Q: What surface of the target, a PqqD family protein from Candidatus Thiomargarita nelsonii, does the binder cover?

A: It spans strands, loops and helices where acidic side chains surround nonpolar patches. All structures and binding effects here are model predictions, and experiments might show otherwise.

Q: The target sequence is: MKTNKPSRKSDILLQEIGNEVFLYDPSKGNLHVLNPTAILVWNQCDGEHTLTEIEENLRENFQVADEIELHSDVIEIVQNFTELGVLSNNEVING

The starting antibody Fv is: VH: QVQLVQSGAEVKKPGASVKVSCKASGYRFTFFSLNWVRQATGQGLEWMGGMNLYNGRTGYAQKFQGRVTMTTNTAISTAYMELSSLRSEDTAVYYCVRTASAGGAVPKNETDLPWGQGTLVTVSS VL: QSVLTQPPSASGTPGQRVTISCSGSSSKFRGYIVSWYQQLPGTAPKLLIYSNKFRASGVPDRFSGSKSGTSASLAIGGLQSEDEADYYCAAQDRRLGYLLVFGGGTRLTVL

In silico complex, binder last:
């Protein structure tokens, strides 16, 4: 699986607790807060969307001025998910 | 509806500290960044500091570095600003302000980015 | 360094278009996003424009914002007496997600 189509681990849950939204990793017992852009990126991390396609989806759902480059923002969010260990393809070199 | 409701006015002596609260309602607290801004009578707006609740980044204006602490209690959607070593020139209205999260993107259905009503802090001997 | 310069005052007559400028003092301004706030006497400021050009909820479309290079502008078309207020620009580094600085403010008088 190529790293340019990120895929979330199947056991990671998207949970609403109070009025906030979190990723819950039951293997570690950790909660990670999400903002609206991170929620959309997370839902697009299904192994079927490139980072460019995720950026296009952000522009369709958010007010973003044309001169703003979102690609680096998407990369940063996906890197944060990788560092949290919630993506299944974050170390795809050899199977 | 989106609201930011601040704690009431305070009168303090020089050298004391003040802690102002800002309770958010009508939106998901961690979805947006929160800022503290003050305004002395007849003066402009002065940014004091801000918090990005998604990634935990906090920044203070250099003028307030060392005197200001900004904290939150996410369970009750409340932010706090504490200013220590108060002086008479700290007399001002203090506001909390919701702004767009990182990237400058705002969801198309959540474009209301309000200010709190303000908290007057008076520092006098 | 992070200074935003606005004219201290502006004026116009009803029906005119008025433009208020906001200039960044450093090249970092090119990477910032700009918001504009209106403050009526004795009230908290109110958001007019966010992310350079988008109007906040309930703001009439005669208010518009733009940003180019080291400068941003607020335009008020069809000027009305209730537009008499103080106007502030503010800048934000996109990656930090919070404000950094306000301009000094512009007092708009409607004659």
């Amino acid at each position: 699986m190529k790293t340019n189509k990120p895929s979330r681990k199947s056991d990671i849950l998207l949970q609403e607790i109070g009025n906030e939204v979190f990723l819950y990793d039951p293997s570690k017992g950790n909660l990670h807060v999400l903002n609206p852009t991170a929620i959309l990126v997370w839902n697009q991390c299904d192994g079927e969307h490139t980072l460019t396609e995720i950026e296009e989806n952000l522009r369709e759902n958010f007010q973003v001025a044309d001169e703003i480059e979102l690609h680096s923002d998407v990369i940063e969010i996906v890197q944060n998910f990788t560092e949290l260990g919630v993506l299944s393809n974050n170390e795809v070199i050899n199977g | 509806q989106v609201q930011l409701v601040q704690s009431g006015a305070e009168v303090k002596k020089p050298g004391a500290s003040v802690k102002v609260s800002c309770k958010a309602s009508g939106y998901r607290f961690t979805f947006f960044s929160l800022n503290w801004v003050r305004q002395a009578t007849g003066q402009g707006l002065e940014w004091m500091g801000g918090m990005n609740l998604y990634n935990g980044r906090t920044g203070y204006a250099q003028k307030f570095q060392g005197r200001v602490t900004m904290t939150t209690n996410t369970a009750i959607s409340t932010a706090y600003m504490e200013l220590s070593s108060l002086r008479s020139e700290d007399t001002a209205v203090y506001y909390c302000v919701r702004t767009a999260s990182a990237g400058g993107a705002v969801p198309k259905n959540e474009t209301d980015l309000p200010w709190g009503q303000g908290t007057l802090v008076t520092v006098s001997s | 360094q992070s200074v935003l310069t606005q004219p201290p005052s502006a004026s116009g007559t009803p029906g005119q278009r008025v433009t208020i400028s906001c200039s960044g003092s450093s090249s970092k301004f090119r990477g910032y996003i700009v918001s504009w706030y209106q403050q009526l006497p004795g009230t908290a400021p109110k958001l007019l424009i966010y992310s350079n050009k988008f109007r906040a909820s309930g703001v009439p479309d005669r208010f518009s914002g733009s940003k180019s290079g080291t400068s941003a502008s607020l335009a008020i078309g069809g000027l009305q007496s209730e537009d008499e207020a103080d106007y502030y620009c503010a800048a934000q580094d996109r990656r930090l997600g919070y404000l950094l600085v306000f301009g000094g403010g512009t007092r708009l008088t409607v004659l």

How are the chains told apart?

A: H: marks the heavy chain and L: the light, each numbered sequentially. Unprefixed residues belong to the target.

Q: What happens to affinity when L:serine 51 changes to arginine?

A: Predicted affinity falls. L:Ser51, in CDR-L2, only grazes Ala65, and with arginine the complex cannot be modelled reliably. The long side chain may lack room.

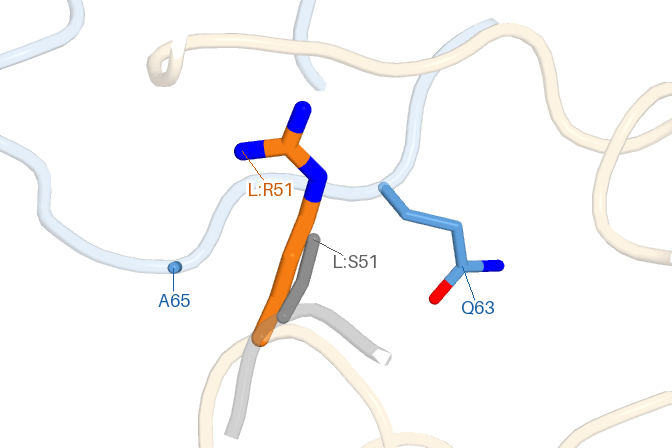
L:serine 51 to arginine near Gln63 and Ala65, with the old side chain gray, the new orange and target residues blue. In every panel, a dashed line is a polar contact in that particular model; the text counts only contacts that most of the models share.

Q: Does changing L:arginine 94 to valine weaken binding?

A: Yes, it is predicted to. In CDR-L3, L:Arg94 rests against Ile68, hydrogen-bonds to the Glu69 backbone and forms a salt bridge with Asp73. Valine can supply neither polar link, which may explain why no dependable binding arrangement emerges.

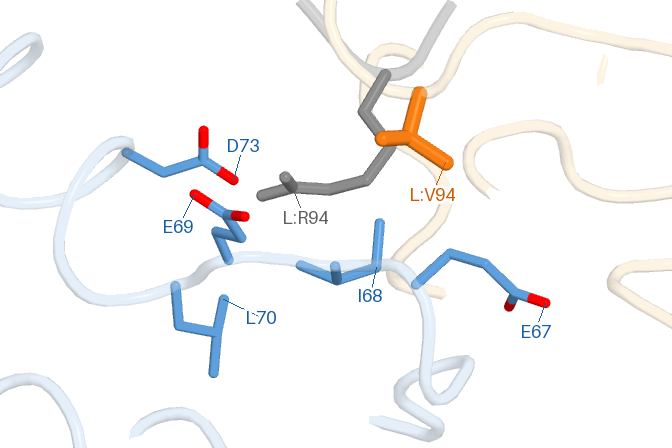
L:arginine 94 to valine, with Glu67, Ile68, Glu69, Leu70 and Asp73.

Q: Does changing H:threonine 30 to asparagine hurt or help?

A: Neither, by prediction, so the starting design stays. Both CDR-H1 residues touch Glu20 and Val33 and make a backbone hydrogen bond to Glu20. Threonine's additional bond to Glu20 disappears, apparently at little cost.

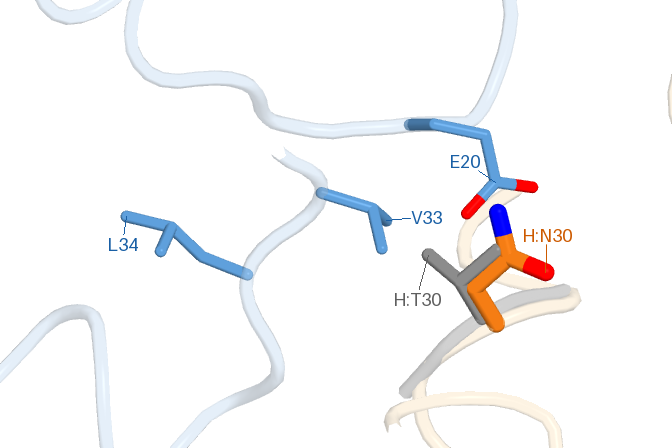
H:threonine 30 to asparagine, with Glu20, Val33 and Leu34.

Q: How does affinity respond to L:arginine 94 to glycine?

A: Computed affinity drops. Glycine removes the side chain that reaches Ile68 and Asp73, and the binder's placement becomes uncertain. As with valine, lost reach and charge are plausible causes.

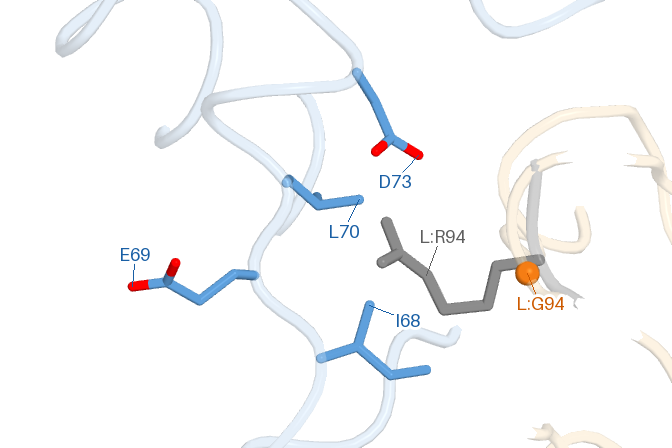
L:arginine 94 to glycine, overlaid on the earlier pose, with Ile68, Glu69, Leu70 and Asp73.

Q: Does H:alanine 105 to tyrosine make a weaker binder?

A: No, a much stronger one in the predictions, and it becomes the best design so far. In CDR-H3, alanine touches only Phe62. Tyrosine lies against Thr37, Phe62, Val64, Ile68, Leu70 and Asp73, and hydrogen-bonds to Asp73. Its ring seems to fill a largely nonpolar pocket with an acidic rim. Elsewhere, L:Tyr50 gains a hydrogen bond to Gln63, while contacts with Pro36, Ala38 and Ala65 are lost.

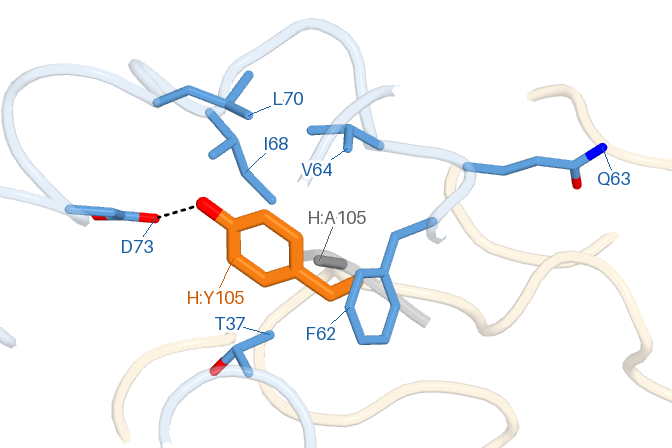
H:alanine 105 to tyrosine, with Thr37, Phe62, Gln63, Val64, Ile68, Leu70 and Asp73.

Q: On that design, does H:serine 33 to threonine help or hurt?

A: It hurts predicted binding. Neither residue at this CDR-H1 position makes lasting contact with the target. L:Tyr50 trades its Gln63 hydrogen bond for simple packing, but the contacts offer no direct explanation.

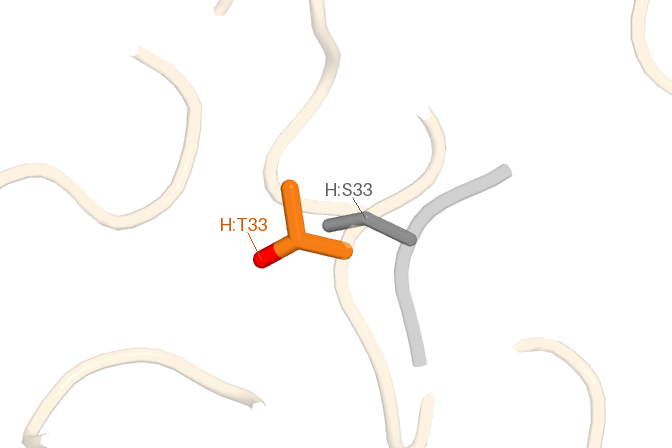
H:serine 33 to threonine, with no target residue close enough to draw.

Q: What does H:arginine 28 to lysine do to affinity?

A: Modelled affinity declines. Both CDR-H1 side chains touch Glu16 and Val21 and form a salt bridge with Glu16, and L:Tyr50 again loses its hydrogen bond. Arginine's broader charged group may fit better, though the local contacts do not distinguish them.

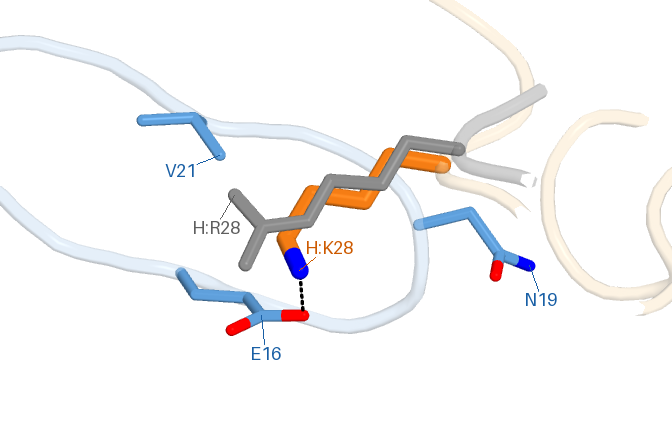
H:arginine 28 to lysine, with Glu16, Asn19 and Val21.

Q: Is binding weaker with L:arginine 95 to lysine?

A: Yes, weaker by prediction. This CDR-L3 arginine has no persistent target contact here, and lysine merely brushes Glu76. H:Arg28 loses Val21, H:Tyr105 loses Ile68 and L:Tyr50 loses its hydrogen bond, while L:Phe54 gains Ala65. The cost may be indirect.

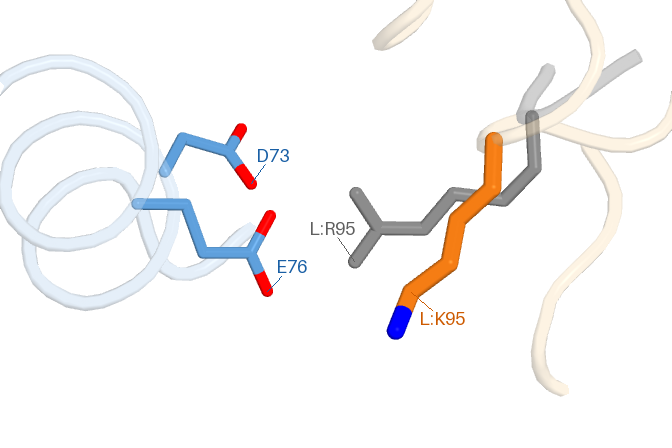
L:arginine 95 to lysine, with Asp73 and Glu76.

Q: One round combines H:arginine 28 to threonine, H:proline 107 to phenylalanine and L:tyrosine 50 to leucine. Does that hurt or help?

A: It hurts predicted binding greatly. The original residues supply the Glu16 salt bridge, CDR-H3 packing against Phe62 and a framework hydrogen bond to Gln63, respectively. The variant has no trustworthy modelled complex, and the blame cannot be assigned to one change.

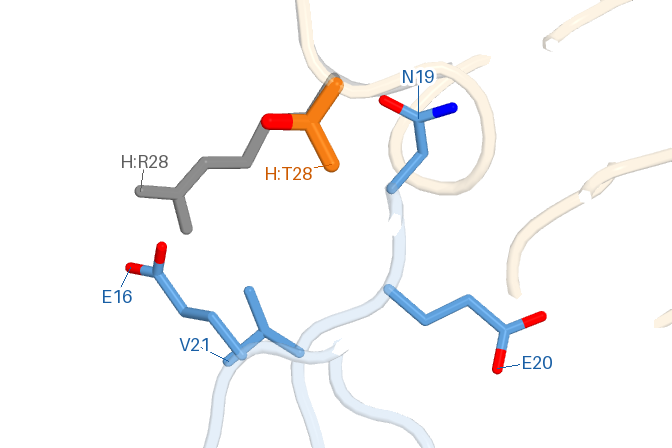
H:arginine 28 to threonine, overlaid on the earlier pose, with Glu16, Asn19, Glu20 and Val21.

Q: What happens to affinity with H:tyrosine 105 to phenylalanine?

A: It is expected to fall. The ring keeps most of its neighbours but loses Ile68 and, lacking a hydroxyl, the hydrogen bond to Asp73. This suggests that tyrosine's polar tip contributes alongside its ring.

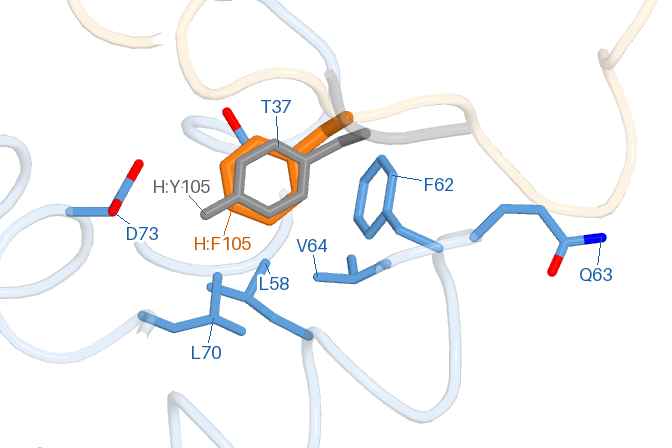
H:tyrosine 105 to phenylalanine, with Thr37, Leu58, Phe62, Gln63, Val64, Leu70 and Asp73.

Q: Does L:arginine 94 to lysine weaken the binder?

A: Yes, according to the predictions. Lysine still touches Ile68, but the Asp73 salt bridge is gone. Together with valine and glycine, this suggests that the position needs arginine's reach and shape as well as its charge.

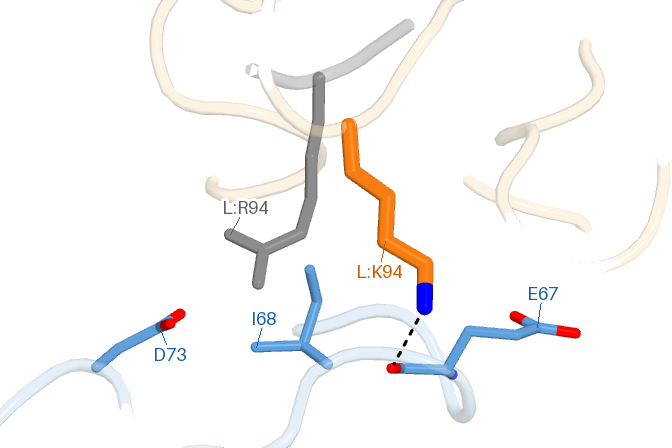
L:arginine 94 to lysine, with Glu67, Ile68 and Asp73.

Q: Another round combines H:arginine 57 to lysine, H:alanine 100 to proline and H:leucine 113 to phenylalanine. Does it hurt or help?

A: It helps predicted binding, and all three changes carry forward. Position 57 is in CDR-H2 and the others in CDR-H3; none touches the target steadily, before or after. H:Thr30 shifts its packing from Glu20 to Asn19, L:Ile33 gains Ala65 and L:Tyr50 packs against Gln63. H:Arg28 loses Val21, and H:Lys108 its bond to the Glu60 backbone. Altered loop shape is a possible cause, but no single change can take the credit.

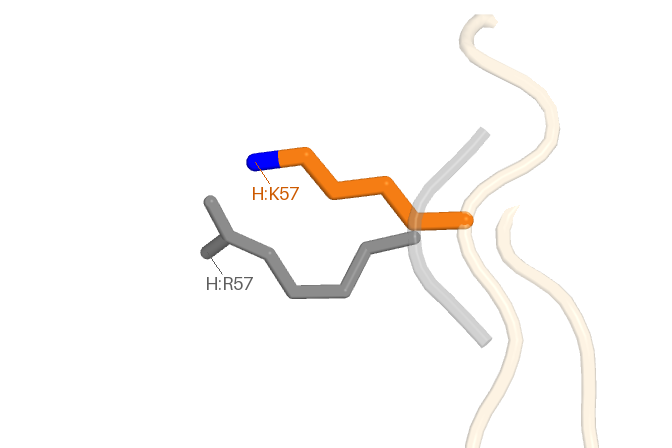
H:arginine 57 to lysine, with no target residue near enough to draw.

Q: How does affinity fare with H:glycine 104 to threonine?

A: Computed affinity falls sharply against the best design so far. This CDR-H3 glycine makes a backbone-to-backbone hydrogen bond with Ala65. Threonine loses it and only skims Gln63, Val64 and Ile68, while neighbouring H:Tyr105 loses Ile68. A branched side chain probably hinders the close approach that glycine allows.

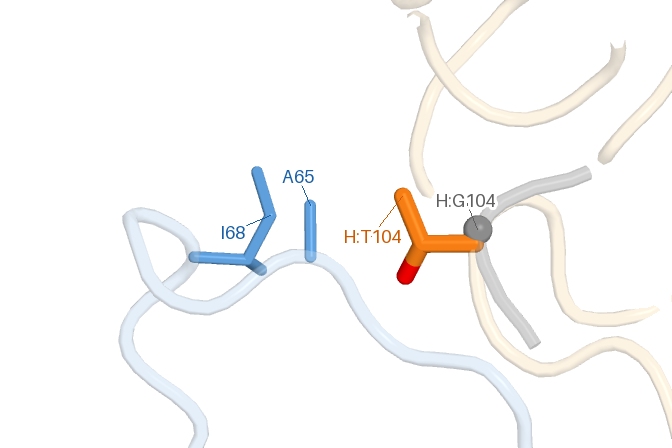
H:glycine 104 to threonine, with Ala65 and Ile68.

Q: Does H:tyrosine 105 to asparagine give a weaker binder?

A: Yes, far weaker by prediction. Tyrosine's extensive packing and Asp73 hydrogen bond give way to glancing contacts, and L:Asn52 loses its bond to Glu67. A small polar side chain apparently cannot replace the ring in this pocket.

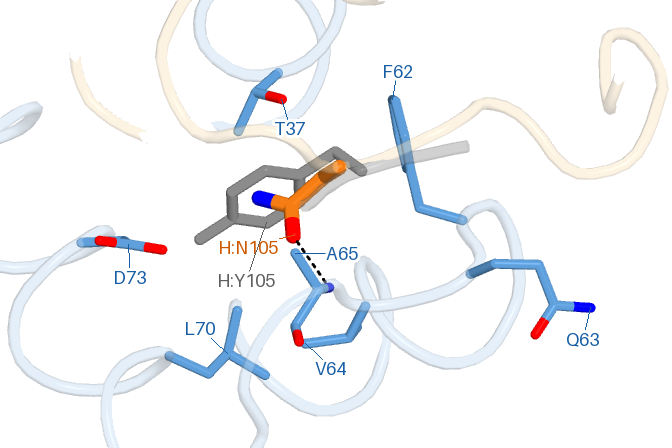
H:tyrosine 105 to asparagine, with Thr37, Phe62, Gln63, Val64, Ala65, Leu70 and Asp73.

Q: Does H:asparagine 52 to glutamate hurt or help?

A: It helps predicted binding and is kept. Neither residue at this CDR-H2 position has a stable target contact, so the contacts leave the gain unexplained.

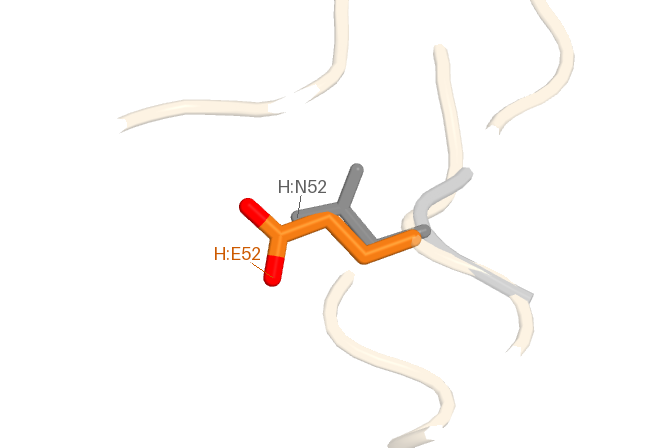
H:asparagine 52 to glutamate, with no target residue close enough to show.

Q: Which design is best overall?

A: That last one, with a confidently modelled interface and far better predicted binding than the start. It carries H:Glu52, H:Lys57, H:Pro100, H:Tyr105 and H:Phe113.

Its sequence is: VH: QVQLVQSGAEVKKPGASVKVSCKASGYRFTFFSLNWVRQATGQGLEWMGGMELYNGKTGYAQKFQGRVTMTTNTAISTAYMELSSLRSEDTAVYYCVRTPSAGGYVPKNETDFPWGQGTLVTVSS VL: QSVLTQPPSASGTPGQRVTISCSGSSSKFRGYIVSWYQQLPGTAPKLLIYSNKFRASGVPDRFSGSKSGTSASLAIGGLQSEDEADYYCAAQDRRLGYLLVFGGGTRLTVL

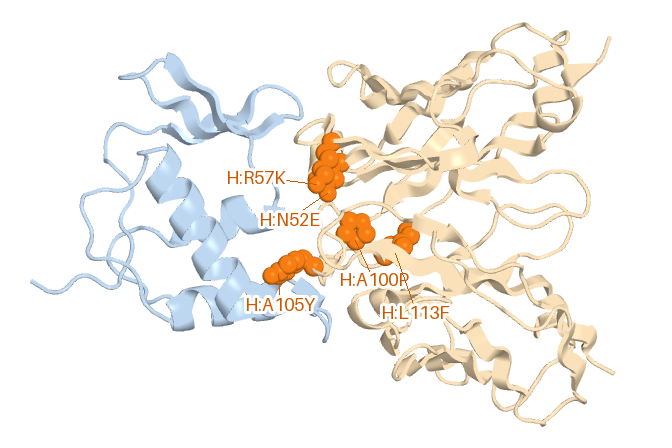
The final complex, with the target pale blue, the binder pale orange and side chains that differ from the start as orange spheres.

Q: What does this target want from a binder?

A: The predictions favor tyrosine at H:105, with its ring among Thr37, Phe62, Val64, Ile68 and Leu70 and its hydroxyl at Asp73. They favor glycine at H:104, which joins H:Val106 and H:Lys108 in backbone bonding to Ala65, Gln63 and Asn61, respectively.

Around that core, they prefer arginine to lysine at H:28, L:94 and L:95. In the final model, H:Arg28 pairs with Glu16, L:Arg94 lies against Glu67 and Ile68, and L:Arg95 pairs with Asp73 and Glu76. H:Phe31 and H:Tyr54 cover the patch around Val21, Val33 and Pro36, though neither is varied in these rounds.

The predictions argue against removing the ring or hydroxyl at H:105, shortening L:94, or introducing threonine at H:104 or H:33 or arginine at L:51. Positions without direct contacts also deserve attention, since changes there move predicted binding in both directions.